A VH/VL pair on the B5 domain of phenylalanine--tRNA ligase beta subunit

The B5 domain of the phenylalanine--tRNA ligase beta subunit from Syntrophus aciditrophicus poses a mixed chemical problem. Its binding site sets acidic side chains (Asp57, Glu61, Asp63, Glu66) close to basic ones (Arg9, Lys12, Arg60, Arg70), with a greasy patch of Leu16, Leu17 and Ile62 between them. A binder has to match each charge with its opposite while also filling the patch. The binder here is an antibody Fv, and residues are numbered sequentially along each chain. All structures and all effects on binding described below come from computational prediction; none has been measured in a laboratory.

Target sequence: ETVGEIHLRCRKVNSLLGTNIPAAEMADILRGLGMEVTAKEGTVEEYRIKPPSFRVDIGREIDLVEEIARIHGYDNIPV

Starting design, VH and VL: VH: EVQLQESGPGLVKPSQSLSLTCTVTGYSITNGDRWNWLRQLPGNKLEWMGYIDSDGVTIYNPSLKRRISITRDTSKNQFFLQLNSVTTEDTATYYCARQRLLRGSILDYWGQGTSVTVSS VL: DIQMTQTTSSLSASLGDRVTISCRASQDISNYLNWYQQKPDGTVKLLIYYASNLQSGVPSRFSGSGSGTDYSLTISNLDQDDIATYFCQQSLDLPFTFGGGTKLEIK

A model of the two together, with the target as the first chain:
Amino acid sequence: ETVGEIHLRCRKVNSLLGTNIPAAEMADILRGLGMEVTAKEGTVEEYRIKPPSFRVDIGREIDLVEEIARIHGYDNIPV
Amino acid sequence: EVQLQESGPGLVKPSQSLSLTCTVTGYSITNGDRWNWLRQLPGNKLEWMGYIDSDGVTIYNPSLKRRISITRDTSKNQFFLQLNSVTTEDTATYYCARQRLLRGSILDYWGQGTSVTVSS
Amino acid sequence: DIQMTQTTSSLSASLGDRVTISCRASQDISNYLNWYQQKPDGTVKLLIYYASNLQSGVPSRFSGSGSGTDYSLTISNLDQDDIATYFCQQSLDLPFTFGGGTKLEIK
């Protein structure tokens, strides 16, 4: 659709990572990284993601999966 | 020069676990790349199995139904494949490969491949 | 999963010829398409990445083209060393998936 907008499938992320991260948590992680996160109308646990223009390294859903995995790992460290 | 070499048993019995080692020389597996396992099934069917990144995060092909585990030993510069509960359908040539992020993901260095037969 | 199709499973040509190997994706993959060469001994080498970029050390007689769902690898001035099976692979989405391969023989 638009260049730079990425479709995120939260169930797919969990399948690839072997995790059970809530969709809302994925959205919060990505917003914390400066991304625009919009719920995809008519879908369950799917978002449209627009990364900041300076993140030229994020062009695919794969890149988002890796970012979610990295941040989620840090969030699991006991406080 | 970066080199990858697979090693492990060539014959595994059904219901057991398949374990392989990829030894990497000339490059550190902690250098920000991703370290992949792939296999070539009969009929030229190449299948991506998963990777471990430089931070130890793993991402797996869901088709393997969580039978897969990829681990590493950074002190030996090695990463490992374990595939549990194997059947004859897991008979394949197994490859390890380096993944770099260069205009997408590329598998720029591959091991030579190691043949594994699952048979009684 | 994105399916990759190489409809030609084998191909025979003469030394010095130009051949084109086709690859089709089940959906738009936005040039996230790599080409690999597998020699008869099983060794695998990256040739082309992101549809048209030549990997370092690969002869310029190899070229890639295409967009959307349709991609091609062209090998010019065929050499004996080009006897191999050629695979396309999409890197847009996980799992990474490969075409069924095209075996090239020199007659």

In the starting model, VH Arg34 forms a salt bridge with target Glu66, and VH Tyr51 hydrogen-bonds to the same residue. VH Ile59 covers Leu16 and Leu17. On the other chain, VL Asp93 pairs with Arg9 and Lys12, though it also lies near the like-charged Glu61. VL Tyr32 and Leu92 rest against Arg60, while VL Leu94 and Phe96 reach Ile62. This design is the first incumbent.

The first variant combines two VL swaps, Q55H in CDR-L2 and L94F in CDR-L3. Gln55 has no lasting contact with the target; Leu94 packs against Leu16 and Ile62, and its backbone hydrogen-bonds to Lys12. Versus the incumbent, the pair is predicted to bind far worse, so the starting design stays in place. The model finds no reliable placement for either new side chain, and the contacts therefore offer no explanation.

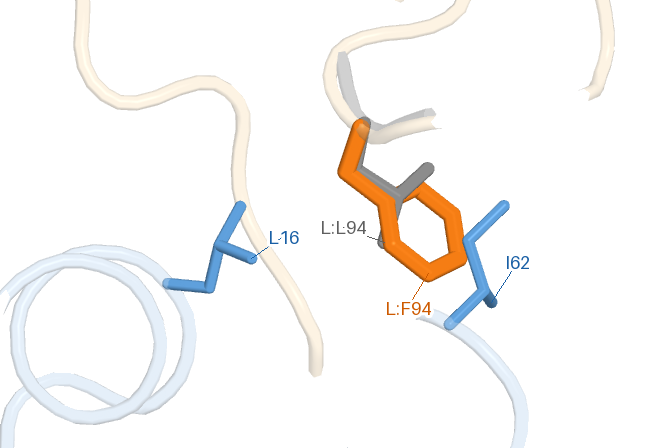
VL L94F beside target Leu16 and Ile62, with the old side chain gray, the new one orange and the target blue; the variant is laid onto the earlier design's pose. Each close-up shows one of several predicted models, with close polar atoms joined by dashes; a bond that most other predictions lack is treated as absent in the text.

The second variant carries L102G and G104R, both in CDR-H3 of VH. Leu102 makes no steady contact with the target, and Gly104 only grazes Arg60. Binding-wise, the variant is strongly impaired in the prediction, and the incumbent is retained. Gly102 still makes no steady contact and Arg104 still only grazes Arg60, so the contacts do not account for so large a drop.

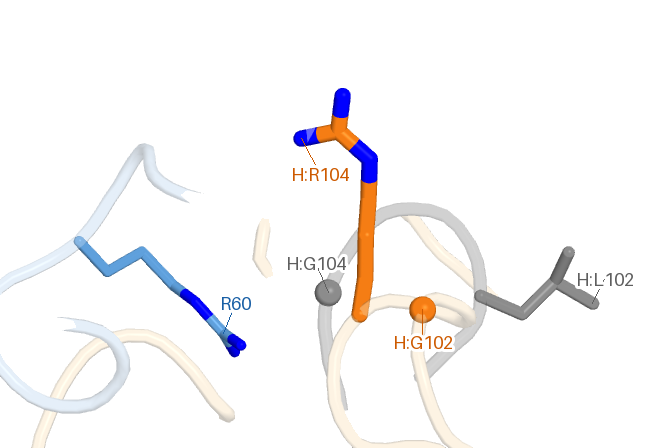
VH L102G and G104R, with target Arg60.

The third variant joins VH Q99E in CDR-H3 with VL N31K in CDR-L1. Neither Gln99 nor Asn31 has a steady target contact. If the binder is given this pair, it will likely bind the target far worse, and the incumbent is unchanged. No dependable pose emerges for the variant, and the reason remains open.

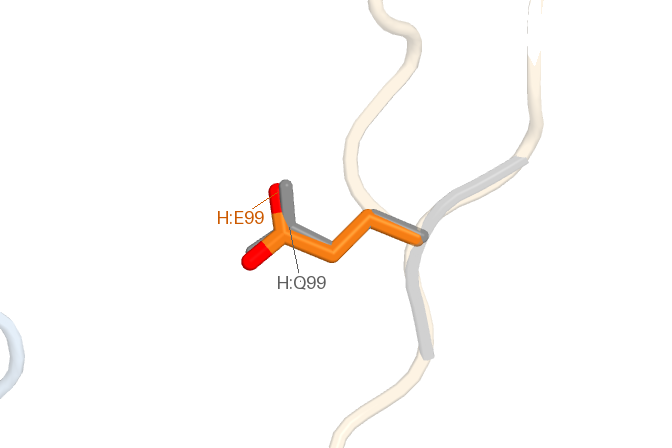
VH Q99E, laid onto the earlier design's pose, with no target residue close enough to be drawn.

The fourth variant pairs VH Y51I in CDR-H2 with VL Y32H in CDR-L1. Tyr51 hydrogen-bonds to Glu66, and Tyr32 packs on Arg60. The computed classification is strongly affinity-reducing, and the starting design remains the incumbent. The new side chains have no trustworthy placement. One likely factor is that isoleucine cannot supply a side-chain hydrogen bond to Glu66.

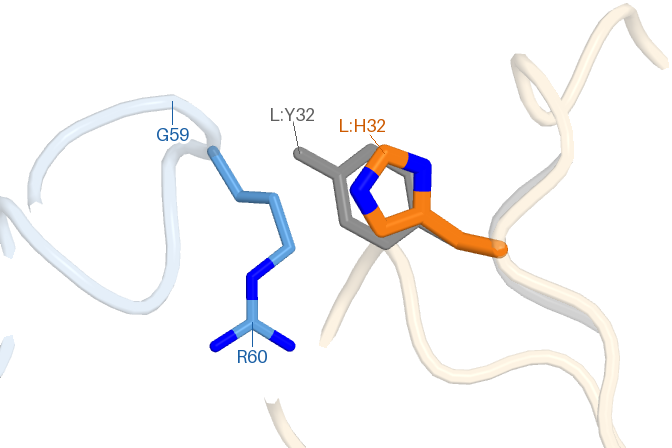
VL Y32H near target Gly59 and Arg60, laid onto the earlier design's pose.

The fifth variant changes two neighbors in CDR-L3 of VL, D93E and L94A. Asp93 holds the salt bridges to Arg9 and Lys12; Leu94 covers Leu16 and Ile62 and hydrogen-bonds through its backbone to Lys12. The two swaps together are predicted to compromise affinity for the target severely, and they are not carried forward. The pose is again unreliable. Alanine is probably too small to cover the greasy patch as leucine does.

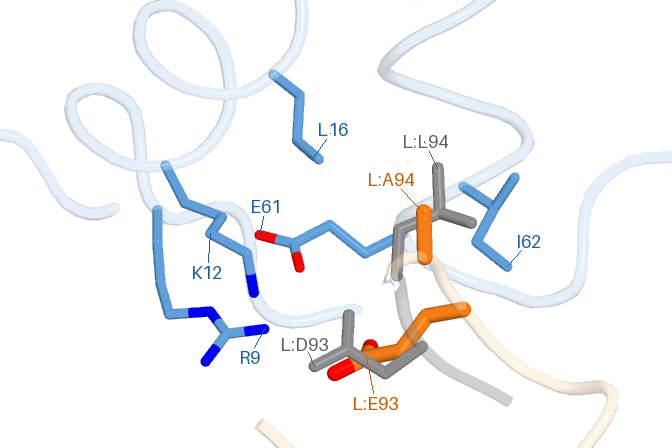
VL D93E and L94A, laid onto the earlier design's pose, with target Arg9, Lys12, Leu16, Glu61 and Ile62.

The sixth variant combines VH Y60K in CDR-H2 with VL L94W. Tyr60 shares a backbone-to-backbone hydrogen bond with Leu16, and Leu94 makes the contacts already described. The model expects this binder to bind the target far worse, and the incumbent holds. Trp94 spreads over Leu16, Ile62, Val65 and Glu66, but its backbone bond to Lys12 is gone. Lys60 has no steady contact, VH Ile59 comes away from Leu16 and Leu17, and VH Pro62 from Ser15. The bulk of tryptophan may cost more in neighboring contacts than it gains.

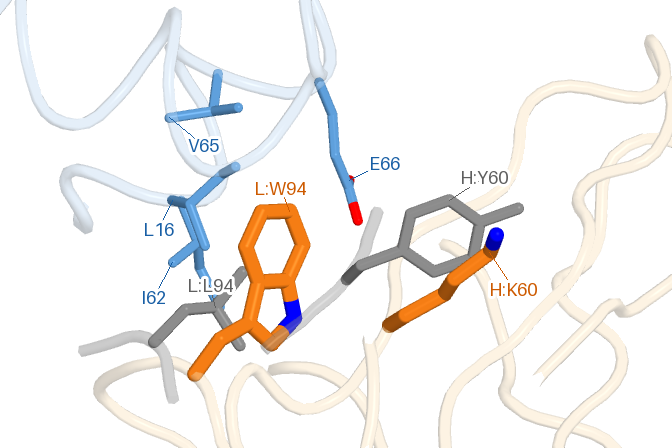
VH Y60K and VL L94W, with target Leu16, Ile62, Val65 and Glu66.

The seventh variant makes two VH swaps, D55L in CDR-H2 and L101K in CDR-H3. Asp55 lightly touches Arg70, and Leu101 lies at the margin of Asp57, Arg60 and Asp63. Versus the incumbent, this variant is predicted to bind better, and it becomes the new incumbent. Lys101 now forms salt bridges with Asp57 and Asp63 and hydrogen-bonds to the backbone of Asp57, while the backbone of VH Gly104 gains a hydrogen bond to Arg60. Leu55 still touches Arg70 only lightly. A positive charge facing two acids is the likeliest source of the gain, although the swaps are not tested apart.

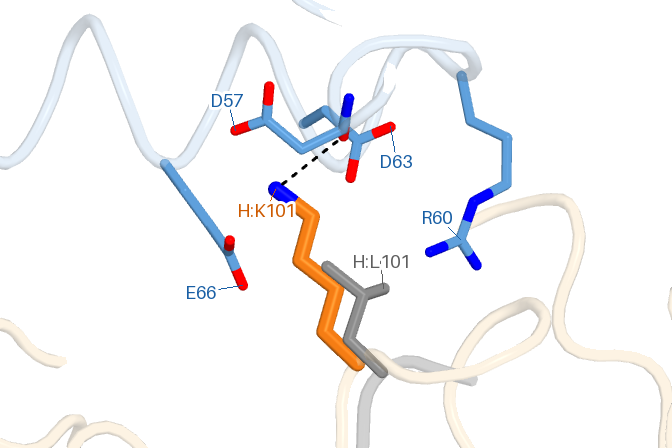
VH L101K, with target Asp57, Arg60, Asp63 and Glu66.

The eighth variant adds VH T58P in CDR-H2 and VL Y32I. Thr58 brushes Leu17, and Tyr32 packs on Arg60. Binding-wise, the variant is predicted to be heavily impaired, and the incumbent stays. Pro58 still brushes Leu17, but Ile32 has only slight contact with Arg60. VH Arg34 gains a salt bridge with Asp63 and VH Tyr51 packs on Ile62 and Glu66, while Ile59 leaves Leu17 and Lys101 loses both its bridge to Asp63 and its bond to the Asp57 backbone. Isoleucine lacks the aromatic ring that tyrosine lays against Arg60, which may contribute.

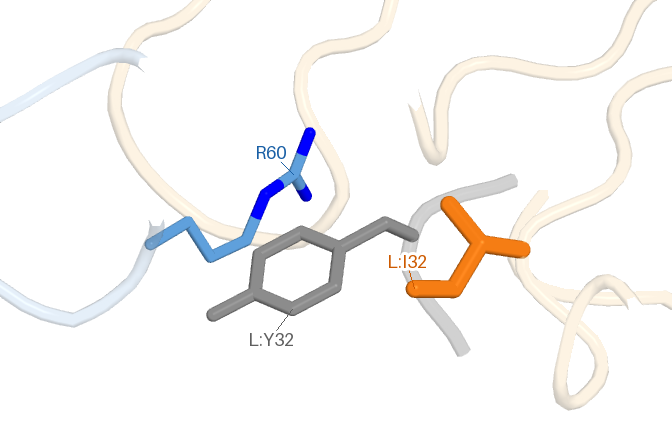
VL Y32I, with target Arg60.

The ninth variant carries VH R34N in CDR-H1 and L55W in CDR-H2. Arg34 forms the salt bridge with Glu66, and Leu55 touches Arg70 lightly. If given these swaps, the binder will likely bind the target worse, and the incumbent is kept. Trp55 packs on Arg70 and Tyr74, and Asn34 keeps a hydrogen bond to Glu66. Lys101, however, turns to Glu66, losing Asp63 and the Asp57 backbone, and Gly104 loses its bond to Arg60. Neutral asparagine cannot replace the charge pairing of arginine, a plausible part of the loss.

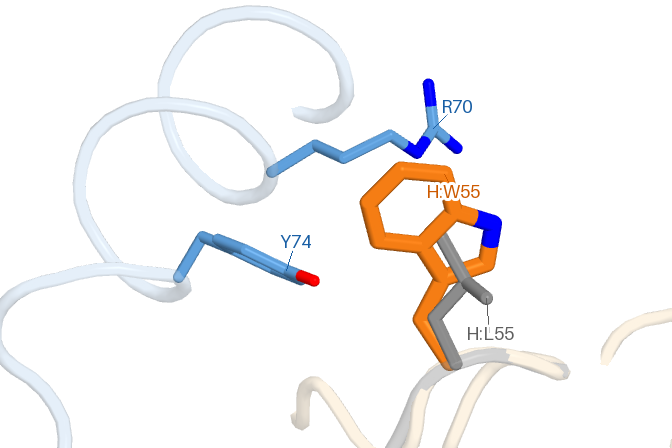
VH L55W, with target Arg70 and Tyr74.

The tenth variant joins VH K101R with VL Y32F. Lys101 bridges Asp57 and Asp63 and bonds to the backbone of Asp57; Tyr32 packs on Arg60. The predicted classification is strongly affinity-reducing, and neither swap is adopted. Phe32 still packs on Arg60. Arg101 keeps its salt bridge with Asp57 but not the one with Asp63, and it sits near the target's Arg55, where like charges probably repel.

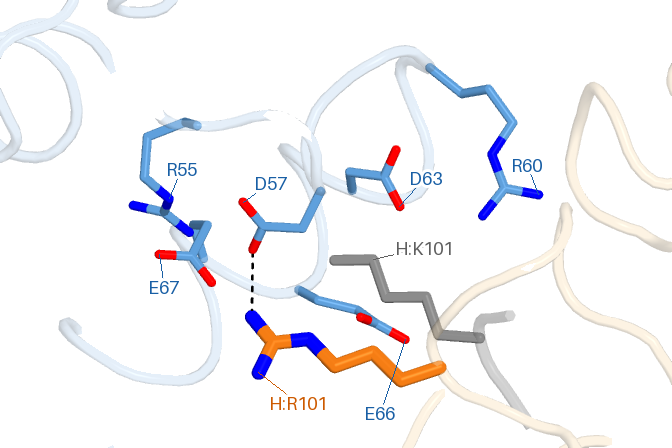
VH K101R, with target Arg55, Asp57, Arg60, Asp63, Glu66 and Glu67.

The eleventh variant combines VH G104T with VL L92H in CDR-L3. Gly104 hydrogen-bonds through its backbone to Arg60, and Leu92 packs on the same residue. The prediction is that the pair makes the binder engage the target far worse, leaving the incumbent in place. Thr104 has no steady contact, and His92 only skims Arg60 and Ile62. Lys101 loses Asp63 and the Asp57 backbone, and VL Asp93 loses Lys12. Weaker contact with Arg60 from both chains is a reasonable explanation.

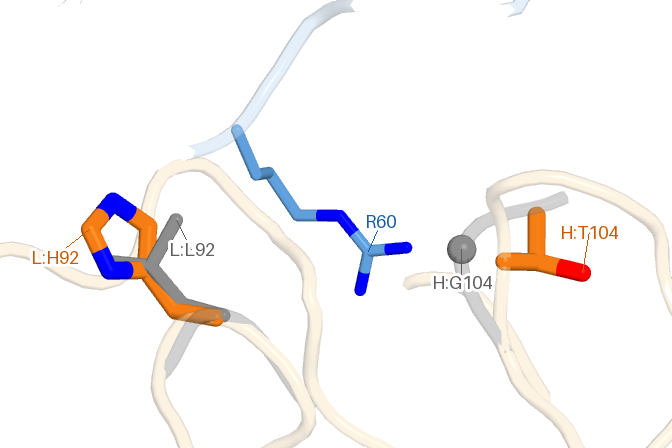
VH G104T and VL L92H, with target Arg60.

The twelfth variant makes two VL swaps, Y32R and L92I, at positions that both pack on Arg60. These swaps are predicted to compromise affinity for the target greatly, and the incumbent survives. Ile92 hydrogen-bonds to Arg60 through its backbone, but Arg32 finds no steady contact. VH Arg34 gains Asp63 and VH Tyr51 packs on Glu66, whereas VH Asp53 comes near the like-charged Glu66. Ile59 loses Leu17, Tyr60 loses its backbone bond to Leu16, and Lys101 loses the Asp57 backbone. Placing arginine opposite Arg60 probably invites repulsion.

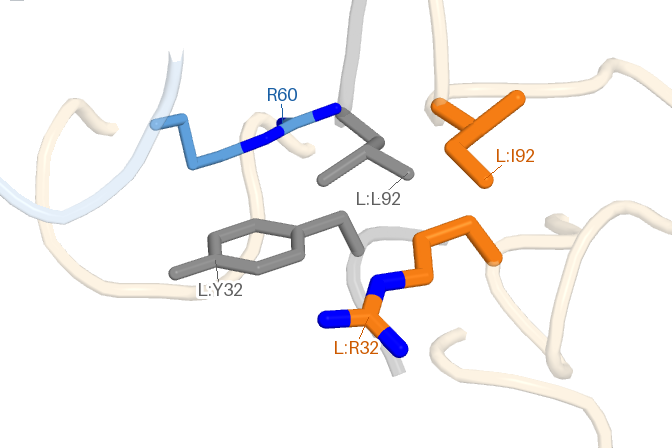
VL Y32R and L92I, with target Arg60.

The thirteenth variant pairs VH L55F with VL D93Y. Leu55 touches Arg70 lightly, and Asp93 bridges Arg9 and Lys12. Versus the incumbent, the variant is predicted to bind far worse and is set aside. Phe55 packs on Arg70, and Tyr93 on Arg9 and Glu61. VL Asp1 picks up a salt bridge with Lys12, but the backbone bond from Leu94 to Lys12 disappears. Neutral tyrosine cannot form the salt bridges of aspartate, which likely hurts.

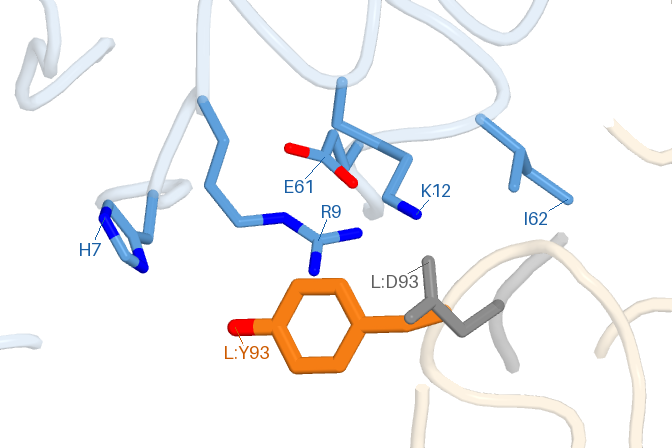
VL D93Y, with target His7, Arg9, Lys12, Glu61 and Ile62.

The fourteenth variant sets VL D93Y alongside VH Y60R. Asp93 holds the same two salt bridges, and Tyr60 shares its backbone bond with Leu16. Binding-wise, the variant is again expected to be severely impaired, and the incumbent does not change. Arg60 of VH keeps the backbone bond. Tyr93 packs on Glu61 alone, Asp1 again bridges Lys12, and Leu94 again loses its backbone bond there. The missing charge at position 93 is once more the likely weakness.

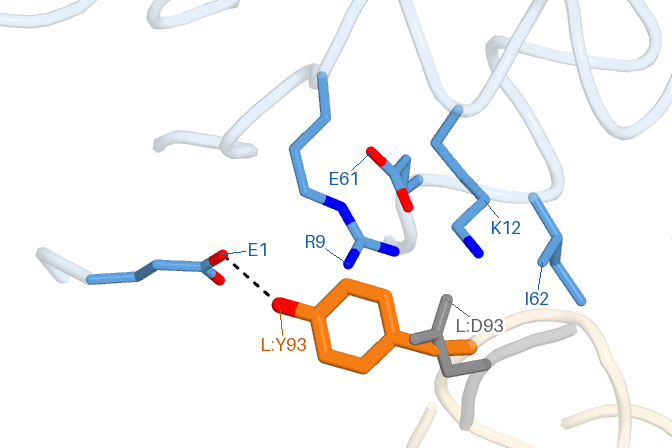
VL D93Y, with target Glu1, Arg9, Lys12, Glu61 and Ile62.

The fifteenth variant places S91N and L94F together in CDR-L3 of VL. Ser91 hydrogen-bonds through its backbone to Arg60; Leu94 covers Leu16 and Ile62 and bonds through its backbone to Lys12. If given this pair, the binder will likely bind the target better, and the variant becomes the incumbent. Asn91 keeps the backbone bond and adds another hydrogen bond to Arg60, and Phe94 preserves every contact of Leu94. On VH, Tyr60 loses its bond to Leu16, Pro62 its packing on Ser15, and Gly104 its bond to Arg60. The polar amide of asparagine plausibly helps at Arg60, though the two swaps are not separated.

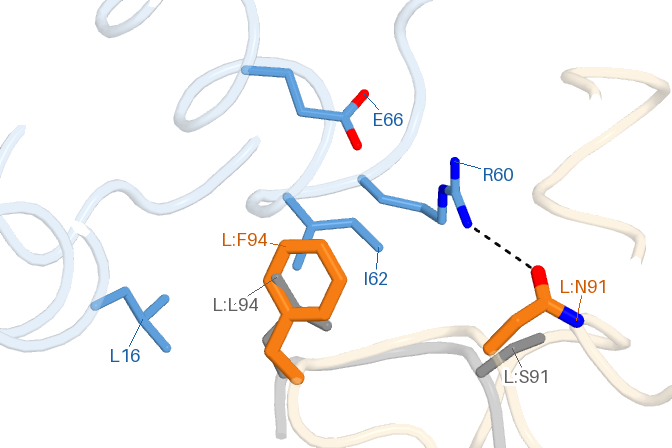
VL S91N and L94F, with target Leu16, Arg60, Ile62 and Glu66.

The sixteenth variant carries two CDR-H2 swaps in VH, Y51F and V57E. Tyr51 hydrogen-bonds to Glu66, and Val57 grazes Ala69. The computed classification is affinity-reducing, and the incumbent stands. Phe51 only grazes Glu66, and Glu57 grazes Gly73. Phenylalanine lacks the hydroxyl group of tyrosine, so the lost hydrogen bond is a likely contributor.

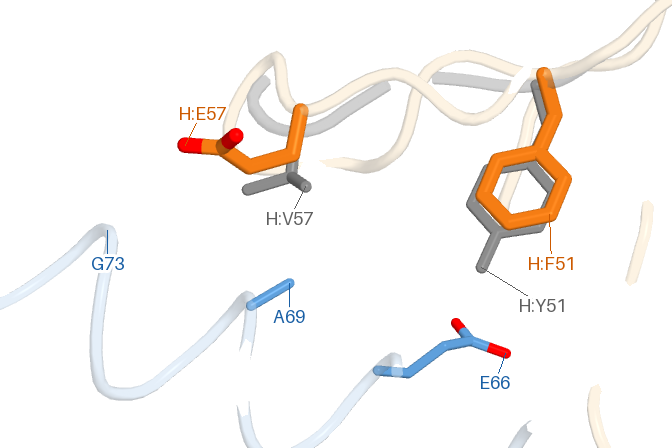
VH Y51F and V57E, with target Glu66, Ala69 and Gly73.

The best design overall is therefore the fifteenth variant, which carries D55L and L101K in VH and S91N and L94F in VL. It is predicted to bind far better than the starting design.

Final design, VH and VL: VH: EVQLQESGPGLVKPSQSLSLTCTVTGYSITNGDRWNWLRQLPGNKLEWMGYIDSLGVTIYNPSLKRRISITRDTSKNQFFLQLNSVTTEDTATYYCARQRKLRGSILDYWGQGTSVTVSS VL: DIQMTQTTSSLSASLGDRVTISCRASQDISNYLNWYQQKPDGTVKLLIYYASNLQSGVPSRFSGSGSGTDYSLTISNLDQDDIATYFCQQNLDFPFTFGGGTKLEIK

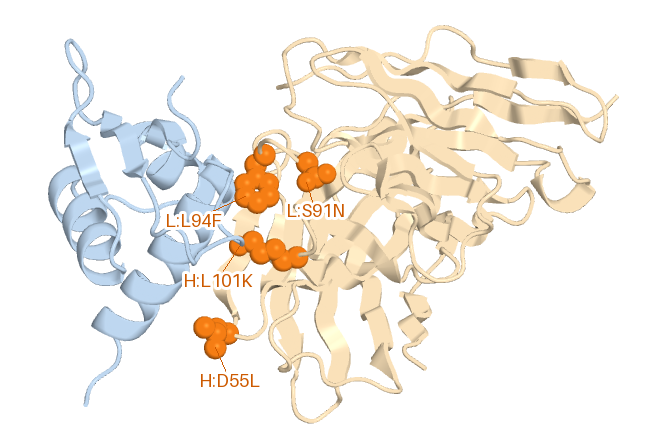
The whole final complex, target pale blue and binder pale orange, with the side chains that differ from the start shown as orange spheres.

Taken together, the predictions favor a binder that answers this target charge for charge around a greasy center. Because every variant carries two swaps, each lesson about a single position is provisional. On VH, position 101 favors lysine, facing Asp57 and Asp63; arginine there fares poorly, though alongside Y32F. Arg34 and Tyr51 serve Glu66, and variants that replace either one lose ground. Position 55 accepts leucine, which packs on Arg70 and Tyr74 in the final model; larger aromatics touch Arg70 more fully there than leucine first does, yet appear only in losing pairs.

On VL, position 93 favors aspartate for Arg9 and Lys12, since variants with glutamate or tyrosine fall far behind. Position 94 needs a greasy side chain of moderate size over Leu16 and Ile62. Leucine and phenylalanine both serve in incumbents, although phenylalanine also appears in a losing pair, and alanine and tryptophan appear only in losing ones. Arg60 is best met by Tyr32, Asn91 and Leu92 together. Every variant that alters Tyr32 does far worse, even where phenylalanine keeps the packing, so the ring alone may not suffice. The chief things to avoid are a positive charge against Arg60, the loss of the acid facing Arg9 and Lys12, and bulk that pushes neighboring residues off the greasy patch.